# Minibinder substitutions against a RimJ/RimL family protein N-acetyltransferase from Ekhidna

Target sequence: MKKFYIPLSDDLITLLPMTKEHVLEMRKLSGDADVWTWYTEDLTSPDALQDWMMKRFEESQRGEKMTYAVQLNETGGIIGSSSYGHIDWEEKGIEIGWTWLGKKYIGSGINKHMKFLMLHHAFETMEIERLELRTDELNTRSRKAMEKIGAKHDGTLRNHRSTQGRKRRNTVVYSIIKSEWPEIKTTIFKEF

Starting binder: MRDFARAMRRLYRMDQPYAKAEGPERRRMARRLQRDFRQMLAGGGLTPAERRIVRRALKFYQSQ

Modelled complex:
Amino acid sequence: MKKFYIPLSDDLITLLPMTKEHVLEMRKLSGDADVWTWYTEDLTSPDALQDWMMKRFEESQRGEKMTYAVQLNETGGIIGSSSYGHIDWEEKGIEIGWTWLGKKYIGSGINKHMKFLMLHHAFETMEIERLELRTDELNTRSRKAMEKIGAKHDGTLRNHRSTQGRKRRNTVVYSIIKSEWPEIKTTIFKEF
Amino acid sequence: MRDFARAMRRLYRMDQPYAKAEGPERRRMARRLQRDFRQMLAGGGLTPAERRIVRRALKFYQSQ
Repeated sequence: MKKFYIPLSDDLITLLPMTKEHVLEMRKLSGDADVWTWYTEDLTSPDALQDWMMKRFEESQRGEKMTYAVQLNETGGIIGSSSYGHIDWEEKGIEIGWTWLGKKYIGSGINKHMKFLMLHHAFETMEIERLELRTDELNTRSRKAMEKIGAKHDGTLRNHRSTQGRKRRNTVVYSIIKSEWPEIKTTIFKEF
Repeated sequence: MRDFARAMRRLYRMDQPYAKAEGPERRRMARRLQRDFRQMLAGGGLTPAERRIVRRALKFYQSQ
């Protein structure tokens, strides 16, 4: 588990195993409520961000998640977060999720770099068989992004969970399997 | 600028070998990376942003 929780880099970004210092930097971005529209928690307040940090640290210590801070290499700034979770080492299953970027980085191409680094690491280093991506059924932007990277819709979890005091959401589940990754890598990610 | 590009390439090239390495070999890789990053920090020529990035990398491998 922990041997795979290492920095992942390309020329644009580095995914860093998250530390407290990274979370302190996230305060520059987390106060914008637009960041949290589709997130399961509203991290606008400093207290909410700190609670989120502590939860992610505990989950990582228990081997349940690998949470990354996203560093923009040009500036050294921390600009968001993403995680591996729902990790099953015996069946070689994993989820990428719990992803947020500061508002100005949404739609900038950074998410595709994050996905490439995390997909590459999952399939080629961790030797995962099945990788899931999940989102709110109503999150059309996220669903299209998942489809554009070659993920296939497996189903919808009806009445799956509450988010931010809203009515319960339906969660769509997409997946990429090991046999699909070589083609996805050489076509969708051919510039990577 | 040159030292920074070298540091980023080193991180990229070492992620898979480091992740797959175990025991003494993994520790040797971590110590080599620590030495290289310390030399970059000591040598000067890094911008404040670059120095911050290299310090983060060093701190990670020191915790291994």

All structures and changes in binding described here are computational predictions, not laboratory measurements.

## Design 1: D15S/E22D

Binder Asp15, in helix 1, grazes target Ile6 through Ser9, while loop residue Glu22 forms a salt bridge with target Lys3. The modelled interface improves, making this the baseline. Asp22 keeps the bridge, Ser15 stays in light contact, and binder Leu11 now meets target Ser9. Removing a charge beside nonpolar residues may help, though neither substitution is tested alone.

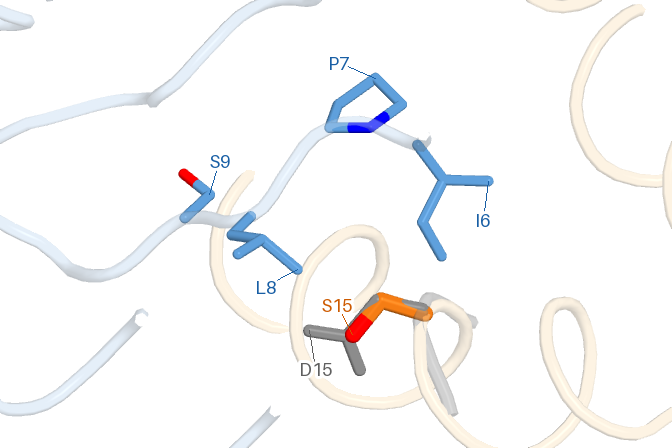
D15S beside target Ile6, Pro7, Leu8 and Ser9, with the old side chain gray, the new one orange and target residues blue. The close-ups each come from a single predicted structure, whose polar contacts are dashed; the text follows the consensus of the predictions, so the two can differ.

## Design 2: L11T/F60E

Binder Leu11 rests on target Ser9, and Phe60, in helix 3, covers target Ile6, Pro7 and Pro17. Predicted affinity is much lower, so the baseline stands. Thr11 makes no stable contact and Glu60 loses target Ile6. A carboxylate probably suits this nonpolar patch poorly.

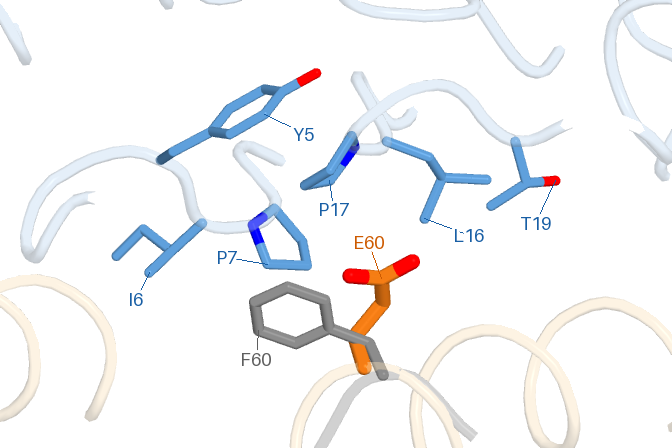
F60E with target Ile6, Pro7 and Pro17.

## Design 3: A19W/K20Y

In helix 1, Ala19 lightly touches target Lys3, Phe4 and Ile6, among others. Binder Lys20 makes backbone hydrogen bonds with target Lys3 and Glu124 and lies against Thr125. The pair is computed to be strongly unfavorable and is dropped. The binder shifts, placing Trp19 on target Ile6, Pro7 and Pro17, while Tyr20 loses the hydrogen bonds. The indole may be too bulky for the original pose.

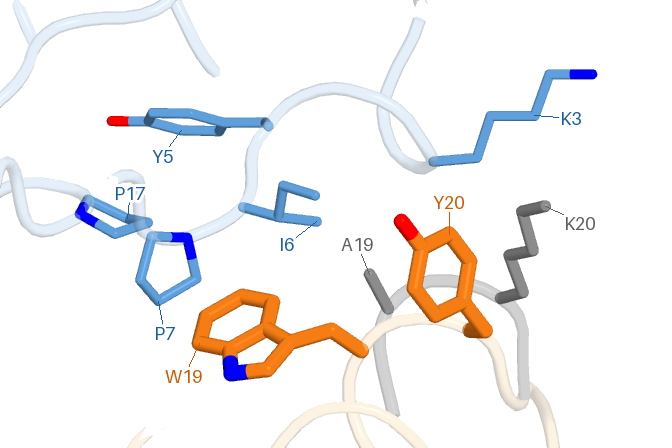
A19W/K20Y near target Lys3, Ile6, Pro7 and Pro17, with the old binder laid onto the new pose.

## Design 4: R52N/I53Y

In helix 3, Arg52 hydrogen-bonds to the backbone of target Thr75, and Ile53 sits against target Gln71, Asn73 and Gly76. The modelled interface deteriorates sharply, and neither change is kept. Asn52 has no lasting contact; Tyr53 hydrogen-bonds to target Thr14 but leaves Asn73 and Gly76. Losing hold of that target loop is a plausible cause.

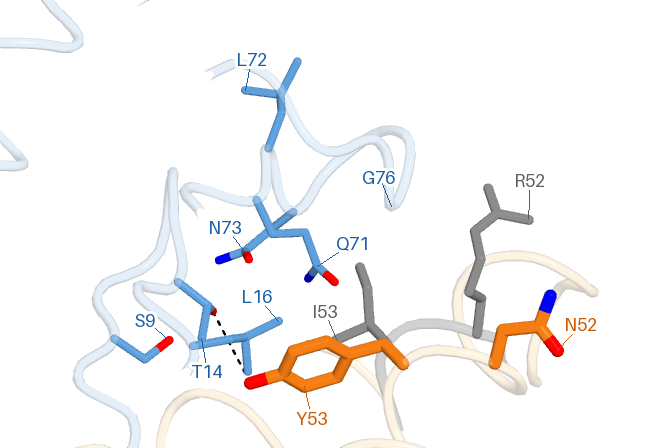
R52N/I53Y with target Thr14, Gln71, Asn73 and Gly76.

## Design 5: Q16E/A57L

Binder Gln16 touches target Thr125 and hydrogen-bonds to the Glu124 backbone, whereas Ala57, in helix 3, has no consistent partner. Predicted affinity is higher, and this becomes the baseline. Glu16 gives up the hydrogen bond, but Leu57 reaches target Pro7 and binder Tyr12 engages target His120. The added packing may outweigh the lost bond.

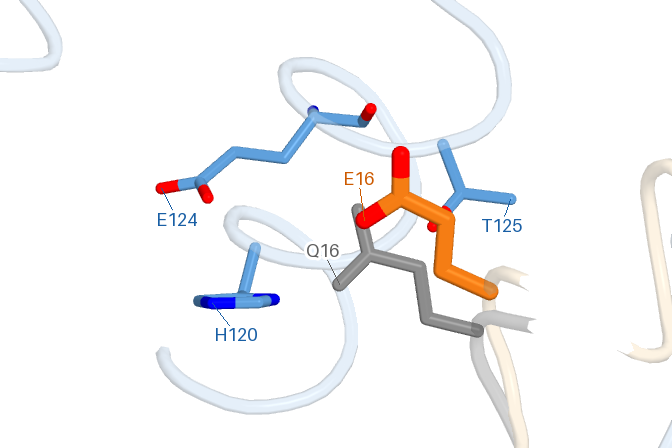
Q16E with target His120, Glu124 and Thr125.

## Design 6: R56W/F60L

Binder Arg56 forms a salt bridge with target Glu25, hydrogen-bonds to Gln71 and the Gly76 backbone, and lies along Leu16, His22 and Ile78. Binder Phe60 covers the Ile6 patch on the target. The combination is computed to be unfavorable and is set aside. Trp56 contacts target Leu16, Glu21 and His22 without the polar bonds, and Leu60 misses Ile6. Either loss could be responsible.

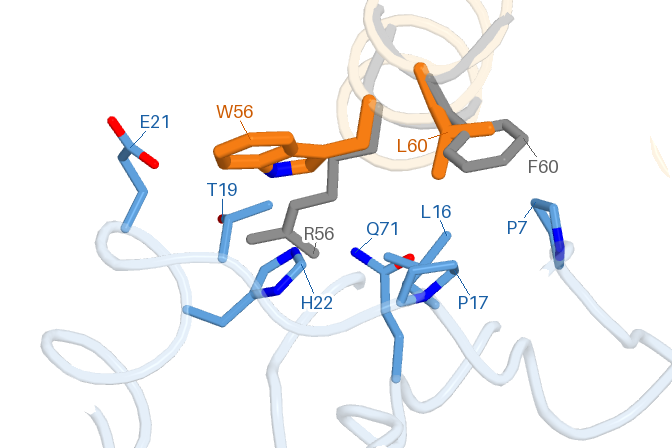
R56W/F60L with target Pro7, Leu16, Pro17, Glu21 and His22.

## Design 7: Y18L/K59R

Tyr18, in helix 1, leans on target Ile6, and Lys59, in helix 3, skims target Glu21. Predicted affinity is lower, leaving the baseline in place. Both replacements keep these partners, although binder Arg56 loses target Leu16. The contacts offer no clear explanation.

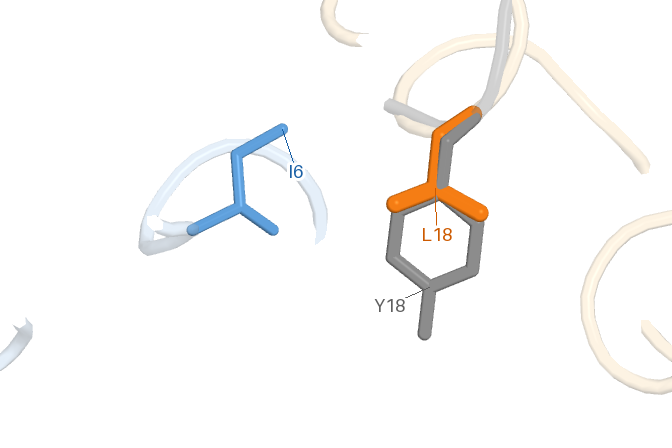
Y18L with target Ile6.

## Design 8: Y12S/Y61D

Binder Tyr12 packs against target Ser9, Leu117 and His120, hydrogen-bonding to the histidine, while Tyr61 touches target Pro7. The modelled interface deteriorates greatly, and the pair is discarded. Ser12 makes only a hydrogen bond to the target Ser9 backbone, and Asp61 loses contact. Short polar side chains probably leave too much nonpolar surface uncovered.

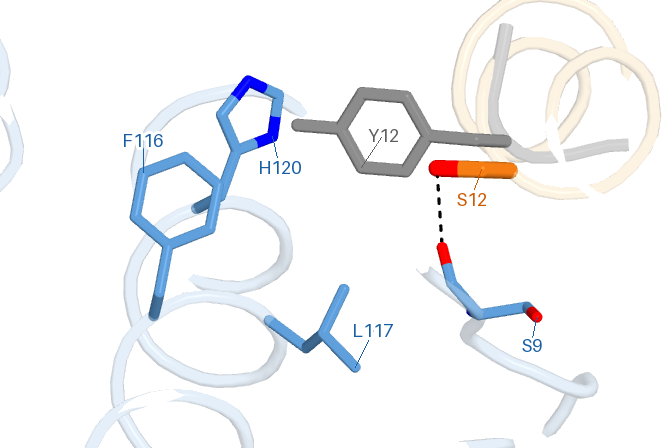
Y12S with target Ser9, Leu117 and His120.

## Design 9: I53A/F60W

Binder Ile53 meets the target's Gln71 to Gly76 stretch, and Phe60 its Ile6, Pro7 and Pro17. Predicted affinity is essentially unchanged, and design 5 remains the baseline. Ala53 only brushes target Gln71 and Asn73, while Trp60 retains phenylalanine's partners. Both changes seem tolerated, though opposing effects could cancel.

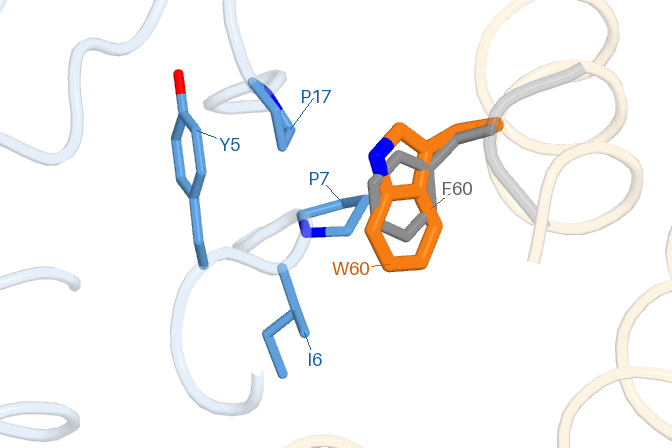
F60W with target Ile6, Pro7 and Pro17.

## Design 10: R26S/R56N

Arg26, in helix 2, lies against target Lys3 and hydrogen-bonds to its backbone; binder Arg56 holds the network around target Glu25. The change is computed to be unfavorable and is not retained. Ser26 loses contact, and Asn56 keeps only target Leu16 and Gln71. Both likely lack arginine's reach, and the Glu25 salt bridge is gone.

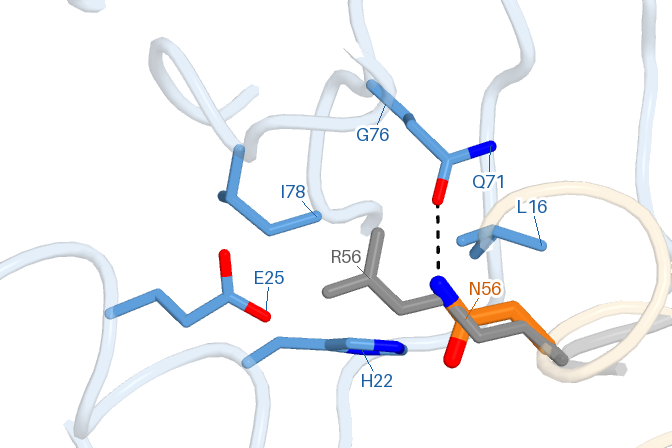
R56N with target Leu16, Glu25, Gln71 and Gly76.

## Design 11: M8I/R26D

Met8, in helix 1, sits loosely by target Ser9, Asp10 and Thr14, and binder Arg26 binds the target Lys3 backbone. Predicted affinity is far lower, so the baseline holds. Ile8 packs against target Ser9 and Asp10, and Asp26 forms a salt bridge with Lys3. That bridge may be a poor trade for the backbone bond, or β-branched isoleucine may disturb the helix.

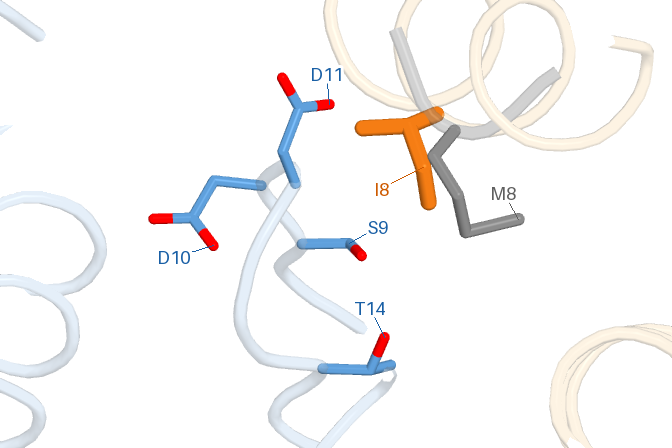
M8I with target Ser9, Asp10 and Thr14.

## Design 12: A19I/R56Y

Binder Ala19 touches target Phe4, and Arg56 links target Glu25, Gln71 and Gly76. The modelled interface deteriorates markedly, and the design is left behind. Ile19 adds target Lys3, Ile6 and Thr125, but its binder neighbors Tyr18 and Lys20 lose packing, which suggests crowding. Tyr56 hydrogen-bonds to the target Pro17 backbone and gives up arginine's polar network.

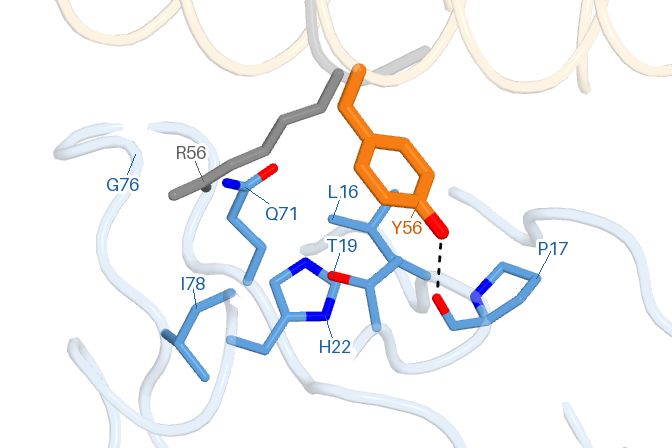
R56Y with target Leu16, Pro17, Thr19 and His22.

## Design 13: R26K/F60M

Binder Arg26 contacts target Lys3, and Phe60 spans target Ile6, Pro7 and Pro17. The pair is computed to be highly unfavorable, and the baseline stays. No reliable pose emerges, so contacts cannot explain the result. Preserving charge and hydrophobicity may be insufficient without the guanidinium group or the ring.

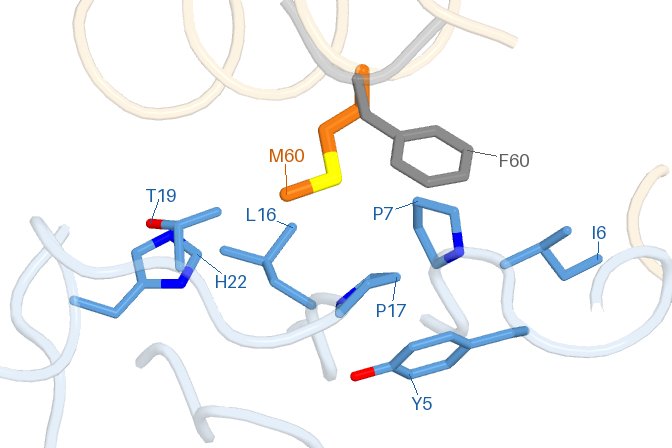
F60M with target Ile6, Pro7 and Pro17.

## Design 14: Y12L/I53V

Binder Tyr12 contacts target Ser9, Leu117 and His120, and Ile53 contacts target Gln71, Asn73 and Gly76. The modelled interface improves, giving a new baseline. Leu12 keeps only target Leu117, Val53 keeps Gln71 and Asn73, and binder Phe4 settles on target Asn73. Compact hydrophobic side chains may seat better here, and the His120 hydrogen bond appears dispensable.

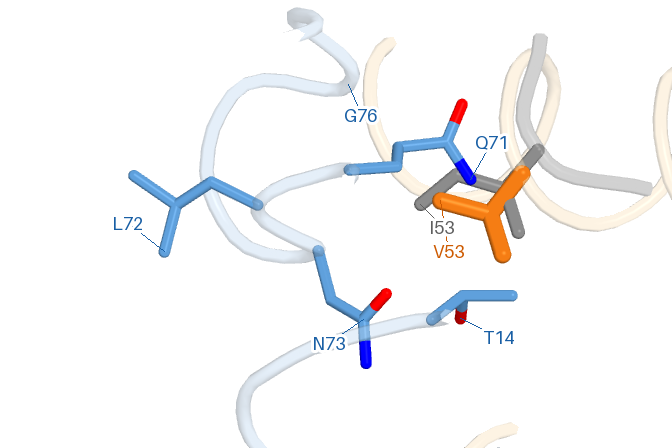
I53V with target Gln71, Asn73 and Gly76.

## Design 15: F4L/A19P

Binder Phe4 rests on target Asn73, and binder Ala19 on the target's own Phe4. Predicted affinity is lower, and both substitutions are dropped. Leu4 hardly reaches target Asn73. Pro19 touches target Lys3, Phe4 and Ile6, but binder Leu12 loses target Leu117. Proline may distort helix 1, or the lost ring may matter.

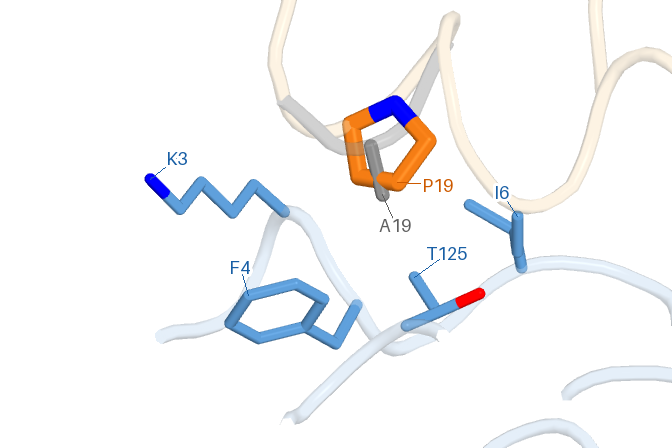
A19P with target Lys3, Phe4 and Ile6.

## Design 16: L11K/V53N

Binder Leu11 is in faint contact with target Ser9, while Val53 packs against target Gln71 and Asn73. The modelled interface deteriorates substantially, so design 14 stays the baseline. Lys11 finds no stable partner, and Asn53 hydrogen-bonds to target Thr14 and Asn73. Those bonds may not repay the cost of burying an amide, and binder Phe4 and Leu12 also lose their packing.

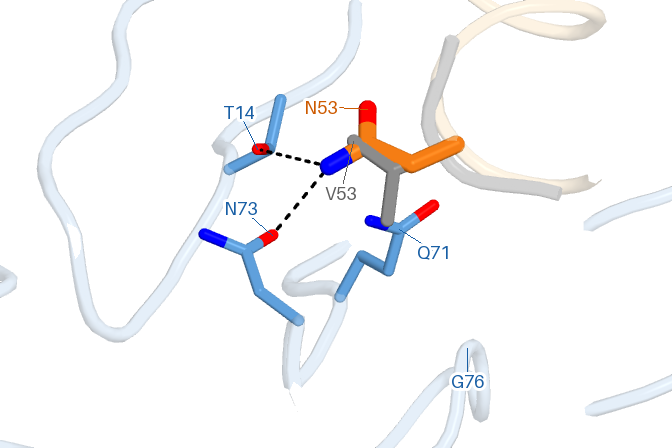
V53N with target Thr14, Gln71 and Asn73.

## Design 17: F4Q/E16Y

Binder Phe4 contacts target Asn73, and Glu16 lies on target Thr125, near the like-charged Glu127. The substitutions are computed to be unfavorable and are not adopted. Gln4 loses contact, and Tyr16 hydrogen-bonds to the target Ser9 backbone. Binder Leu12 leaves target Leu117, and binder Lys20 loses its salt bridge to target Glu127. Rearranging helix 1 seems to cost more than easing the repulsion gains.

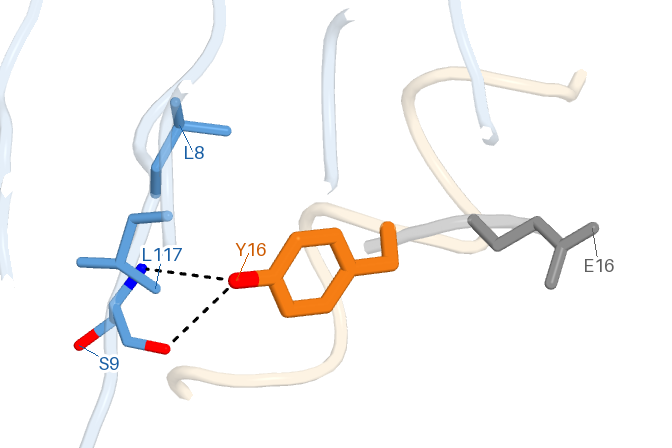
E16Y near target Leu8, Ser9 and Leu117, with the old binder laid onto the new pose.

## Design 18: L11A/K20R

Binder Leu11 grazes target Ser9, and Lys20 pairs with target Glu127. Predicted affinity is lower, and the baseline is kept. Arg20 preserves the salt bridge and adds backbone hydrogen bonds with target Lys3 and Thr125, but Ala11 loses contact and binder Leu12 leaves target Leu117. Leu11 may support helix 1 more than its slight contact suggests.

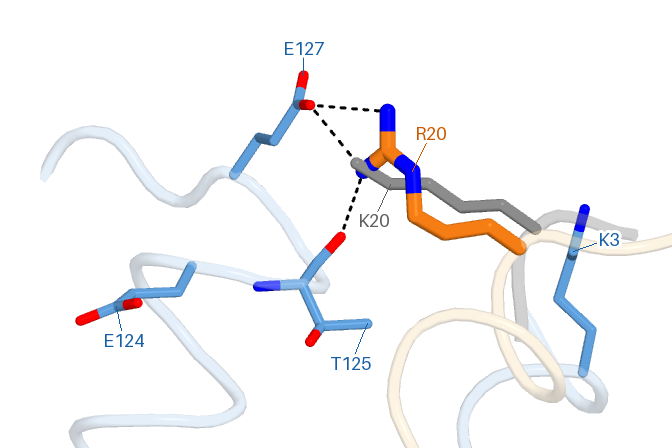
K20R with target Lys3, Thr125 and Glu127.

## The final design

Design 14 is the best overall, carrying Y12L/D15S/Q16E/E22D/I53V/A57L. Its interface is confidently modelled, and its predicted affinity is much higher than that of the starting binder.

Final sequence: MRDFARAMRRLLRMSEPYAKADGPERRRMARRLQRDFRQMLAGGGLTPAERRVVRRLLKFYQSQ

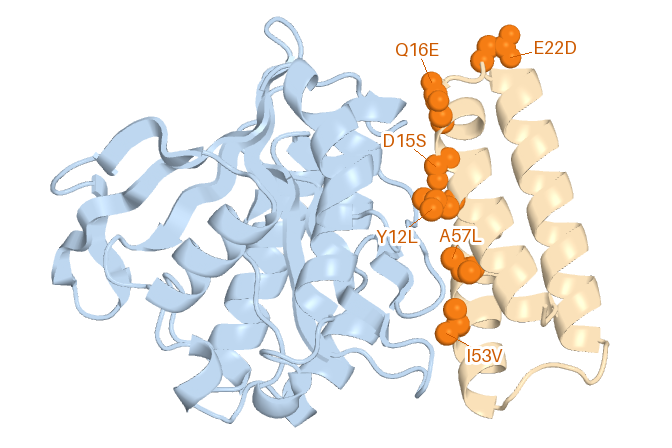
The final complex, with the target pale blue, the binder pale orange and side chains that differ from the start as orange spheres.

## What the predictions favor

Because substitutions come in pairs, preferences at single positions are inferences. In helix 3, the predictions favor an aromatic residue at binder position 60 over target Ile6, Pro7 and Pro17, with Leu57 and Tyr61 also covering Pro7. They favor arginine at position 56, which supplies charge, hydrogen bonds and packing around target Glu25 and Gln71. Position 53 suits a compact nonpolar side chain against target Gln71 and Asn73.

Elsewhere, they favor leucine at position 12 against target Leu117, phenylalanine at 4 against target Asn73, lysine at 20 near target Glu127, and arginine at 26 for the target Lys3 backbone. Leu11 and the small Ala19 are also worth keeping.

The predictions argue against bulk or proline at binder position 19, tyrosine or asparagine at 53, nonaromatic residues at 60, and replacing Arg26 or Arg56. Extra contacts alone are a poor guide, since several designs gain hydrogen bonds or packing while their predicted affinity falls.